# Reshaping a nanobody interface against SdhE

The target is the FAD assembly factor SdhE from Hydrogenovibrio. The site spans several helical segments and the tail that ends the sequence shown, and the binder is a 123-residue nanobody. All structures and binding effects here are computed predictions, not experimental findings.

Target sequence: MYQLLTPTWQILTEELQRKALANACRRGNAETEVLLKPYVSQLKNEDERILFARLLEQEDQALFEWMMDEMQAPDEFRELIRNIRRHYLQVEGSF

Starting nanobody: QVQLQESGGGLVQAGGSLRLTCALSERSSSLVKLGWFRQPPGKEREFVASLGYTDGRTHYTDSVKGRFTISRDNAENTLYLQMNSLKTEDTAVYYCAAKLLQPGSPTRPQIYWGQGTQVTVSS

The two are predicted to dock like this:
């Protein structure tokens, strides 16, 4: 289980926060990482990075199930998960 | 389930303009991309243009760049294709398409199609 939002988090630069998040996207399955890791670059501000960090602190099995269907996720994460999935599918150049 | 309905097709002279409209039956938080495809006579359906639902990024096939513009109106839940400087080779049935998130398959989209609208460009 990842612990990202420790007292150290507040003193990290934006660059170091992004590196910690990218590292925490490495889970026990490739599908979760392939969806999560590209999204780190889309986090625009501290509040978004904190919410993403809270998502990454969740248990691997729960996170996997939510990535399959965001309606299974707690309300606070549902829009974030939808945006993660959308970003993955939007990156294709044409359609 | 989202449904798509195209309109605005017709007969136009080469060099002319035409605006296609695609009405979506509902808004969906699952939308990923909207797009236009076309099927010329005797040929397979081919990509024309796309619009990212949240990032607004557009893509165009090379043969229409600078002549066609894809856009949408969120208030009217409508997708447009503005076609300028039309050529006879633009003659085709034009289809709008919507790419959506698919439950149970986070890396595979669900794609919905309209019925098509005929565009005929005469010389």
């Amino acid at each position: 289980m990842y612990q990202l939002l420790t007292p150290t988090w507040q003193i990290l630069t934006e660059e170091l926060q992004r590196k910690a998040l990218a590292n925490a996207c490495r889970r026990g399955n490739a599908e979760t990482e392939v969806l999560l890791k590209p999204y780190v670059s889309q986090l625009k501000n501290e509040d978004e990075r904190i919410l993403f960090a809270r998502l990454l602190e969740q248990e691997d099995q729960a996170l996997f199930e939510w990535m399959m269907d965001e309606m299974q996720a707690p309300d606070e994460f549902r829009e974030l998960i939808r945006n993660i999935r959308r970003h993955y599918l939007q990156v294709e150049g044409s359609f | 389930q989202v449904q798509l309905q195209e309109s605005g097709g017709g007969l136009v002279q080469a060099g002319g303009s035409l605006r296609l409209t695609c009405a979506l039956s509902e808004r969906s938080s699952s939308l990923v991309k909207l797009g236009w495809f076309r099927q010329p006579p005797g040929k397979e359906r081919e990509f024309v243009a796309s619009l990212g639902y949240t990032d607004g990024r557009t893509h165009y096939t090379d043969s229409v760049k600078g002549r066609f513009t894809i856009s949408r109106d969120n208030a009217e839940n409508t997708l447009y294709l503005q076609m300028n400087s039309l050529k006879t080779e633009d003659t085709a049935v034009y289809y709008c398409a919507a790419k959506l998130l698919q439950p149970g398959s986070p890396t595979r989209p669900q794609i919905y199609w309209g019925q098509g609208t005929q565009v005929t460009v005469s010389s």

Numbering runs sequentially along each chain, without an antibody scheme. Each variant is built on the best design so far and compared with it.

## The Arg82 to Gln90 helix

The predicted binding outlook for S29Y/G52E/L101R is strongly negative. In the starting binder, Ser29 of CDR1 rests against target Arg82, Gly52 of CDR2 grazes target Gln90, and Leu101 of CDR3 lies against target Arg82 and Arg85. The variant has no reliable pose. Another arginine beside that basic patch may be repelled, though any of the three swaps could be responsible.

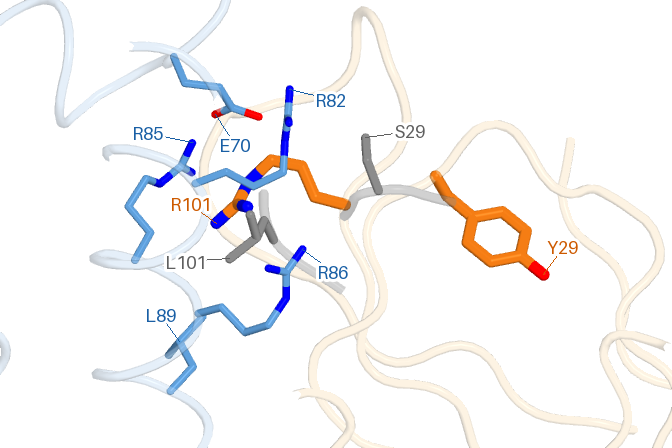
L101R and S29Y overlaid on the earlier pose near target Arg82, Arg85 and Arg86, with old side chains gray, new ones orange and target residues blue. In every panel, a dashed line is a polar contact in that particular model; the text follows the consensus of the predictions, so the two can differ.

Predicted affinity after V32L/T54S/T107K is greatly reduced. Binder Val32 originally fits against target Arg86, Leu89 and Gln90, binder Thr54 hydrogen-bonds to Gln90, and binder Thr107 leans on target Tyr88. The variant cannot be placed with confidence, so crowding by leucine or a poorly accommodated lysine charge remains a guess.

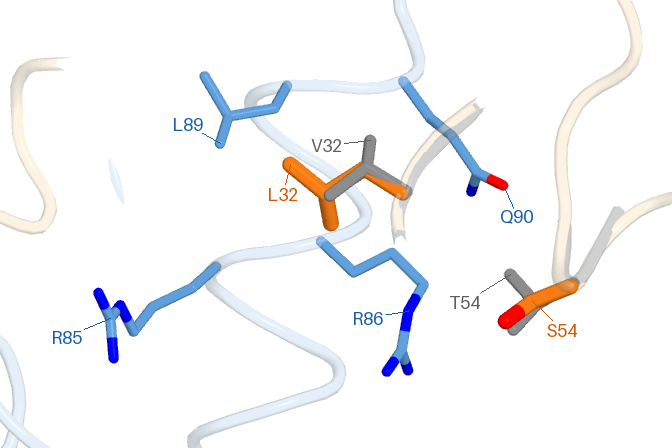
V32L and T54S overlaid on the earlier pose near target Arg86, Leu89 and Gln90.

## Around the target's tail

When A97M enters the starting design, modelled binding declines. At the base of CDR3, methionine touches target Phe95 as alanine does. Binder Val32 gains a backbone hydrogen bond to target Gln90, but binder Ser50 and Lys99 lose their bonds to the backbone of target Ser94 and Phe95, respectively. The longer side chain probably nudges the tail out of place.

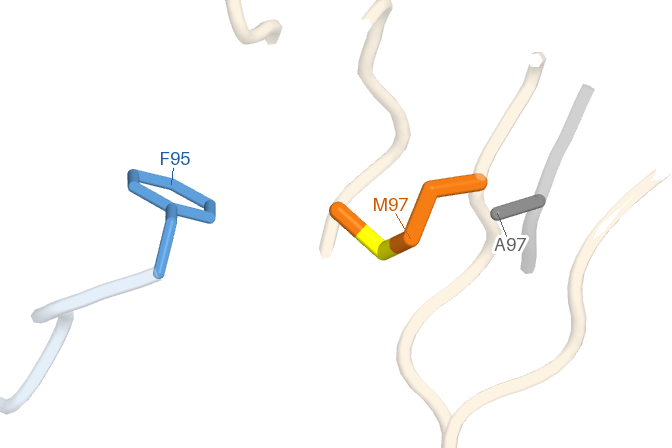
A97M beside target Phe95.

The model says K33F severely weakens the interface. Binder Lys33 in CDR1 hydrogen-bonds to the backbone of target Gln90 and Ser94 and lies against Phe95. With phenylalanine, no convincing pose emerges. The ring cannot donate hydrogen bonds, which suggests that nonpolar contact alone is insufficient here.

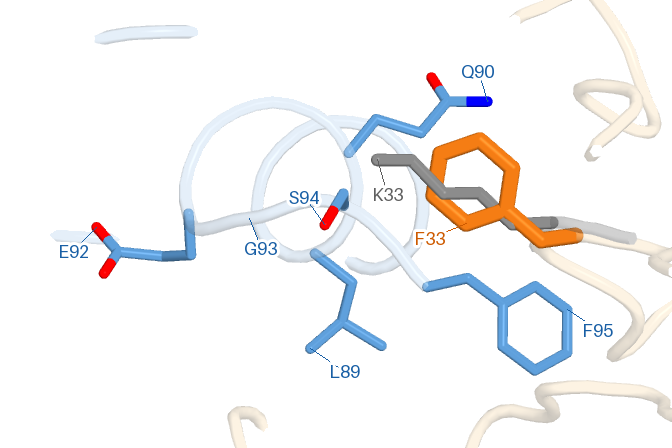
K33F among target Leu89, Gln90, Ser94 and Phe95.

For V32L/K99F/Q102W, the computed outlook is strongly negative. Besides altering Val32 again, this removes binder Lys99, which bonds to the backbone of target Leu89 and Phe95, and enlarges binder Gln102, whose backbone bonds to target Arg85. The new contacts are uncertain. Losing the lysine's amino group is a plausible cause, but it is not isolated.

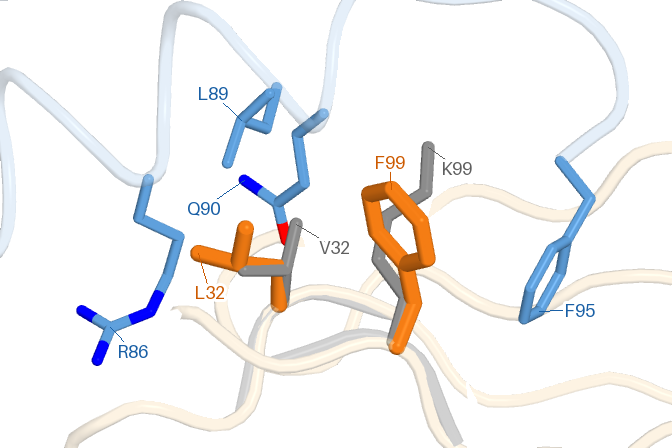
K99F and V32L overlaid on the earlier pose near target Leu89, Gln90 and Phe95.

## The loops facing Arg86 and Gln90

Predicted affinity after G52Y/T54E/R108E is improved. Binder Tyr52 packs against target Gln90, which glycine hardly reaches. Binder Glu54 gives up threonine's contact with target Arg86 but hydrogen-bonds to both His87 and Gln90, while binder Tyr53 and Leu101 pick up contact with Arg86. Binder position 108 only brushes target Leu89 either way. Fuller coverage of the helix seems to outweigh some lost tail contacts, and all three swaps carry forward.

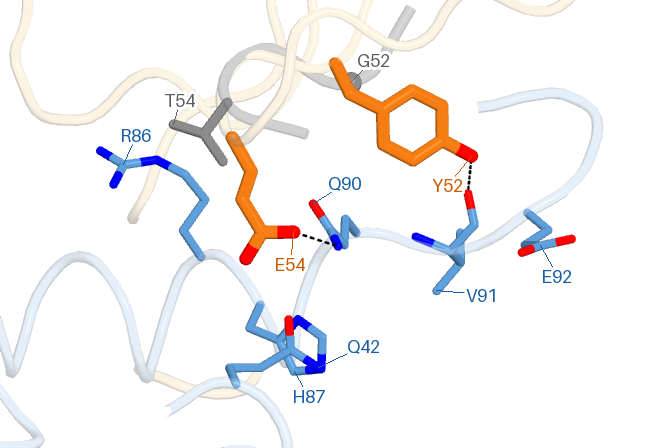
T54E and G52Y near target Arg86, His87, Gln90 and Val91.

When Y52G/E54D/Q102D is introduced into this new best design, predicted binding declines. Binder Asp54 forms a salt bridge with target Arg86 and still bonds to Gln90, but no longer to His87. The tyrosine's packing on Gln90 disappears, while binder Asp102 keeps the backbone bond to target Arg85. The salt bridge, even with added hydrogen bonds from binder Lys33, apparently does not repay the losses.

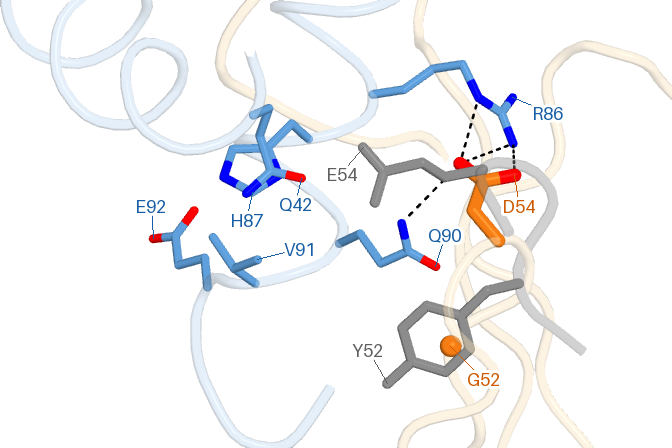
E54D and Y52G near target Arg86, His87 and Gln90.

According to the model, L31I weakens the interface. This CDR1 position bonds to target Arg86 through its backbone with either side chain, but binder Leu101 loses contact with Arg86. Isoleucine branches closer to the backbone and may alter how the loop sits.

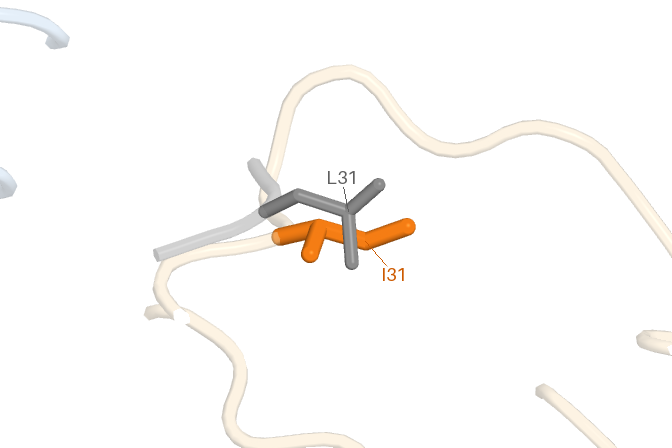
L31I, with no target residue close enough to draw.

The expected outlook for S29G/Y53L/K99I is strongly negative. The swaps remove side chains that contact target Arg82, Arg86 and Phe95, respectively, and leave no dependable pose. Like phenylalanine earlier, isoleucine cannot reproduce binder Lys99's bonds to the target backbone, although the other swaps may contribute.

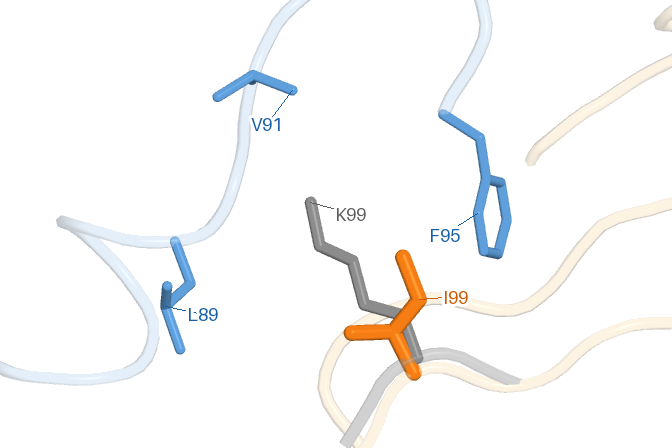
K99I overlaid on the earlier pose near target Leu89, Val91 and Phe95.

## CDR1 and the flanks of the helix

Computed affinity after S30R/E54D/P109G is improved. Binder Ser30 scarcely meets target Arg86, whereas Arg30 reaches the acidic pair of target Asp69 and Glu70 and forms salt bridges. Binder Asp54 keeps a bond to target Gln90 and rests on Arg86, losing His87. Binder Gly109 in CDR3 gives up most of proline's contact with target Leu89. Charge pairing is an attractive explanation, though the swaps arrive together. All three carry forward.

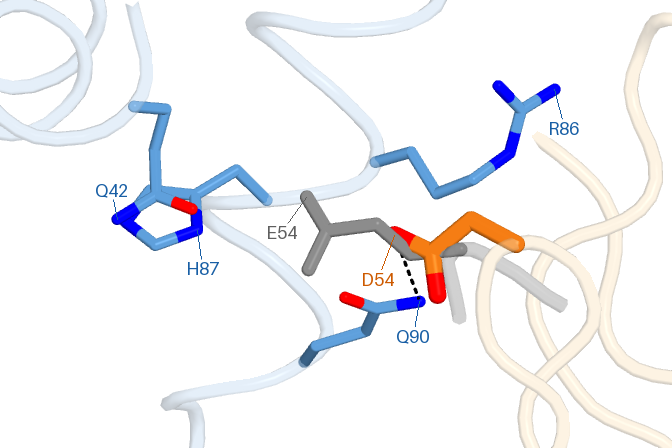
E54D near target Arg86, His87 and Gln90.

When L31I is introduced into this updated design, modelled binding declines. The backbone bond to target Arg86 persists and no other contact changes, so the contacts do not explain the result. Leucine is now preferred in two backgrounds.

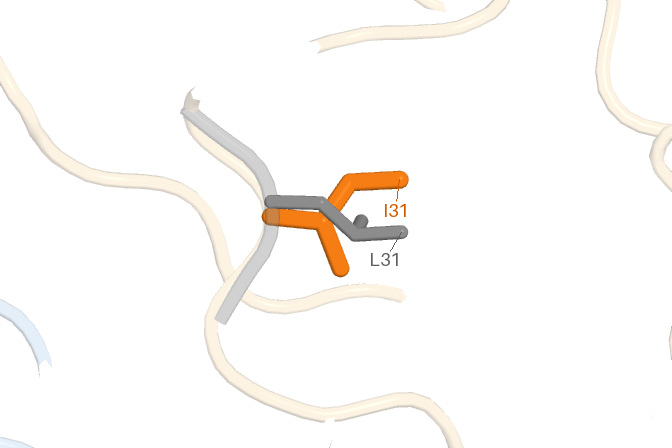
L31I, with no target residue near enough to be shown.

The model says K33I/L101Q/Q102I greatly weakens the interface. Binder Ile33 still touches target Phe95, and binder Ile102 retains the backbone bond to target Arg85. Binder Gln101 trades leucine's packing on target Arg82 and Arg85 for a bond to the Arg82 backbone and contact with Leu89. Binder Tyr52 and Lys99 also lose bonds to the backbone of target Gln90 and Phe95, suggesting that the disturbance spreads beyond the swapped positions.

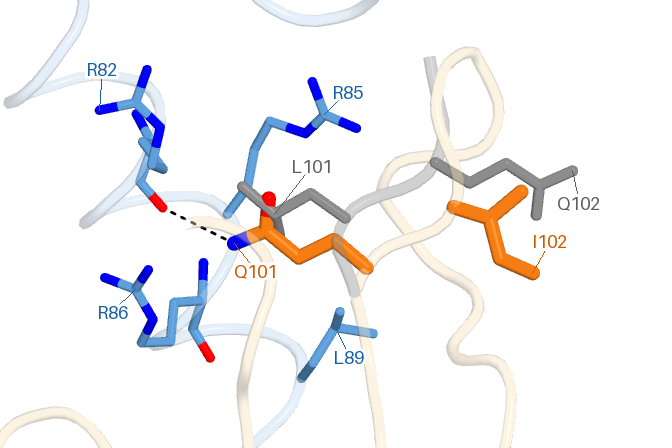
L101Q and Q102I near target Arg82, Arg85 and Leu89.

For R30F/D54P/G109D, the predicted outlook is strongly negative. Phenylalanine cannot keep the salt bridges to target Asp69 and Glu70, proline lacks a polar side chain for target Gln90, and aspartate brings charge near target Leu89. Each is a possible cost, but there is no trustworthy pose to distinguish them.

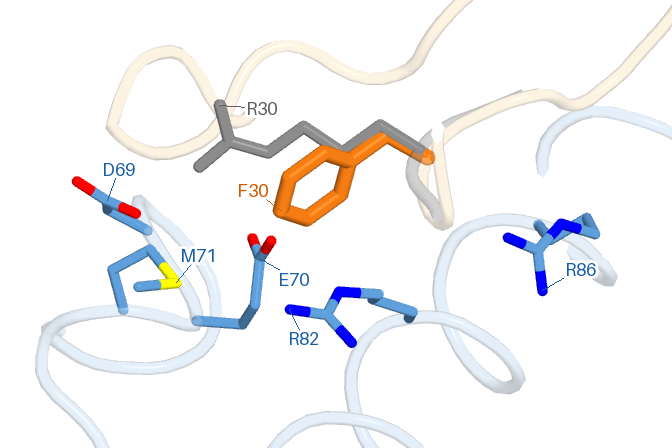
R30F overlaid on the earlier pose near target Asp69, Glu70 and Met71.

## Beside His87, Tyr88 and Leu89

Predicted affinity after G109P is reduced. Proline recovers its packing on target Leu89, and binder Lys99 regains a bond to that residue's backbone, but binder Tyr52 loses its bond to the backbone of target Gln90. Glycine's flexibility may let the interface settle more favorably, and it stays in the design.

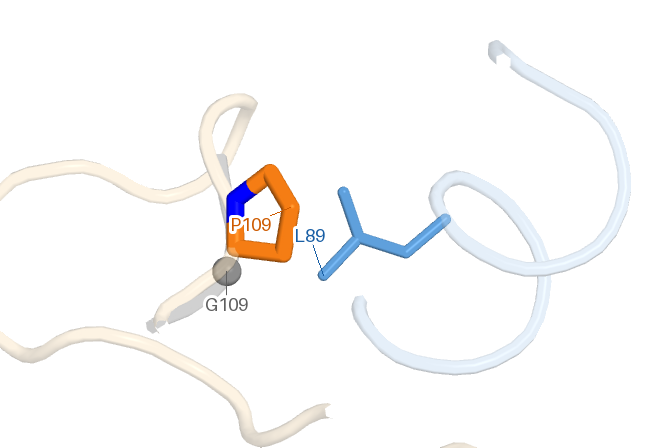
G109P beside target Leu89.

When D54E enters the best design so far, computed binding improves. Longer by one methylene, glutamate leaves target Arg86 to pack against and hydrogen-bond with both His87 and Gln90. Binder Lys33 gains bonds to the backbone of target Gln90 and Phe95, and binder Tyr52 meets target Val91. Some contacts go, including binder Lys99's bond to target Phe95. The extra reach probably explains the net gain, and the swap carries forward.

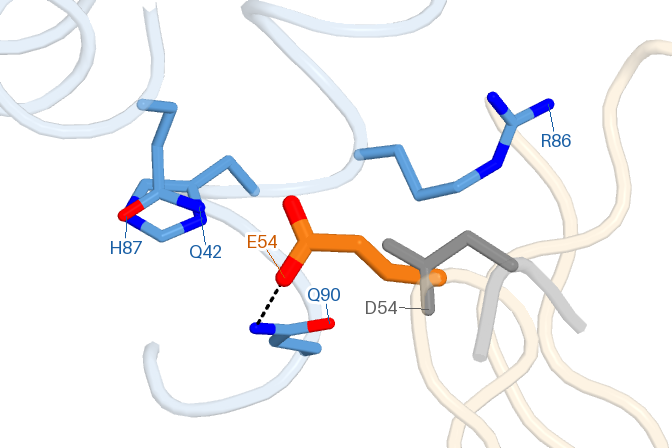
D54E near target Arg86, His87 and Gln90.

The model says L101E/G104V/T107Y sharply weakens the interface. Beforehand, binder Leu101 lies on target Arg82 and Arg85, binder Gly104 pairs backbone to backbone with target Met68, and binder Thr107 fits against target Leu35 and Tyr88. The variant finds no reliable placement. Valine and tyrosine may crowd this stretch of CDR3, and placing glutamate near the arginines does not rescue the combination.

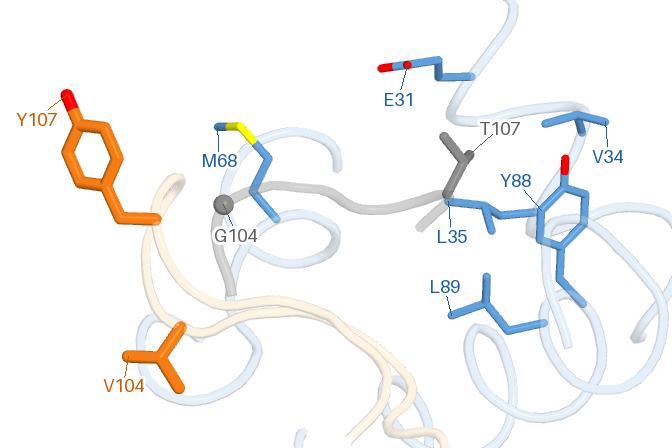
T107Y and G104V overlaid on the earlier pose near target Leu35, Met68 and Tyr88.

## The whole interface

The best design overall carries S30R/G52Y/T54E/R108E/P109G. It is predicted to bind far better than the start, with a confidently modelled interface.

Final nanobody: QVQLQESGGGLVQAGGSLRLTCALSERSSRLVKLGWFRQPPGKEREFVASLYYEDGRTHYTDSVKGRFTISRDNAENTLYLQMNSLKTEDTAVYYCAAKLLQPGSPTEGQIYWGQGTQVTVSS

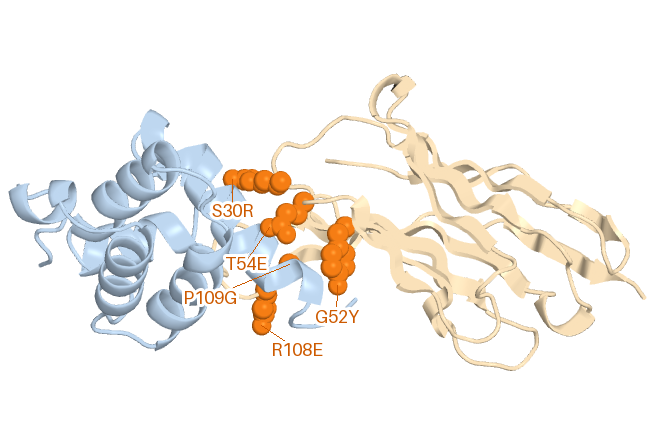
The final complex, with the target pale blue, the binder pale orange and side chains that differ from the start as orange spheres.

The predictions favor a binder that covers the target helix around Gln90 and holds the adjoining tail. Binder position 54 does better with glutamate, which reaches target His87, than with aspartate. Tyrosine at binder 52 covers target Gln90 and Val91, and arginine at binder 30 pairs with target Asp69 and Glu70, though neither swap is tested alone. At the tail, the favored design keeps binder Lys33 and Lys99 as donors to the target backbone, with a small Ala97 joining binder Phe37 and Ile111 around target Phe95.

Elsewhere in the binder, the predictions prefer leucine to isoleucine at 31 and glycine to proline at 109. Grouped swaps give weaker support for keeping Val32, nonpolar Leu101, and compact Gly104 and Thr107. The changes to avoid, as modelled, are hydrophobic replacements for the two lysines and extra bulk where the binder already fits closely.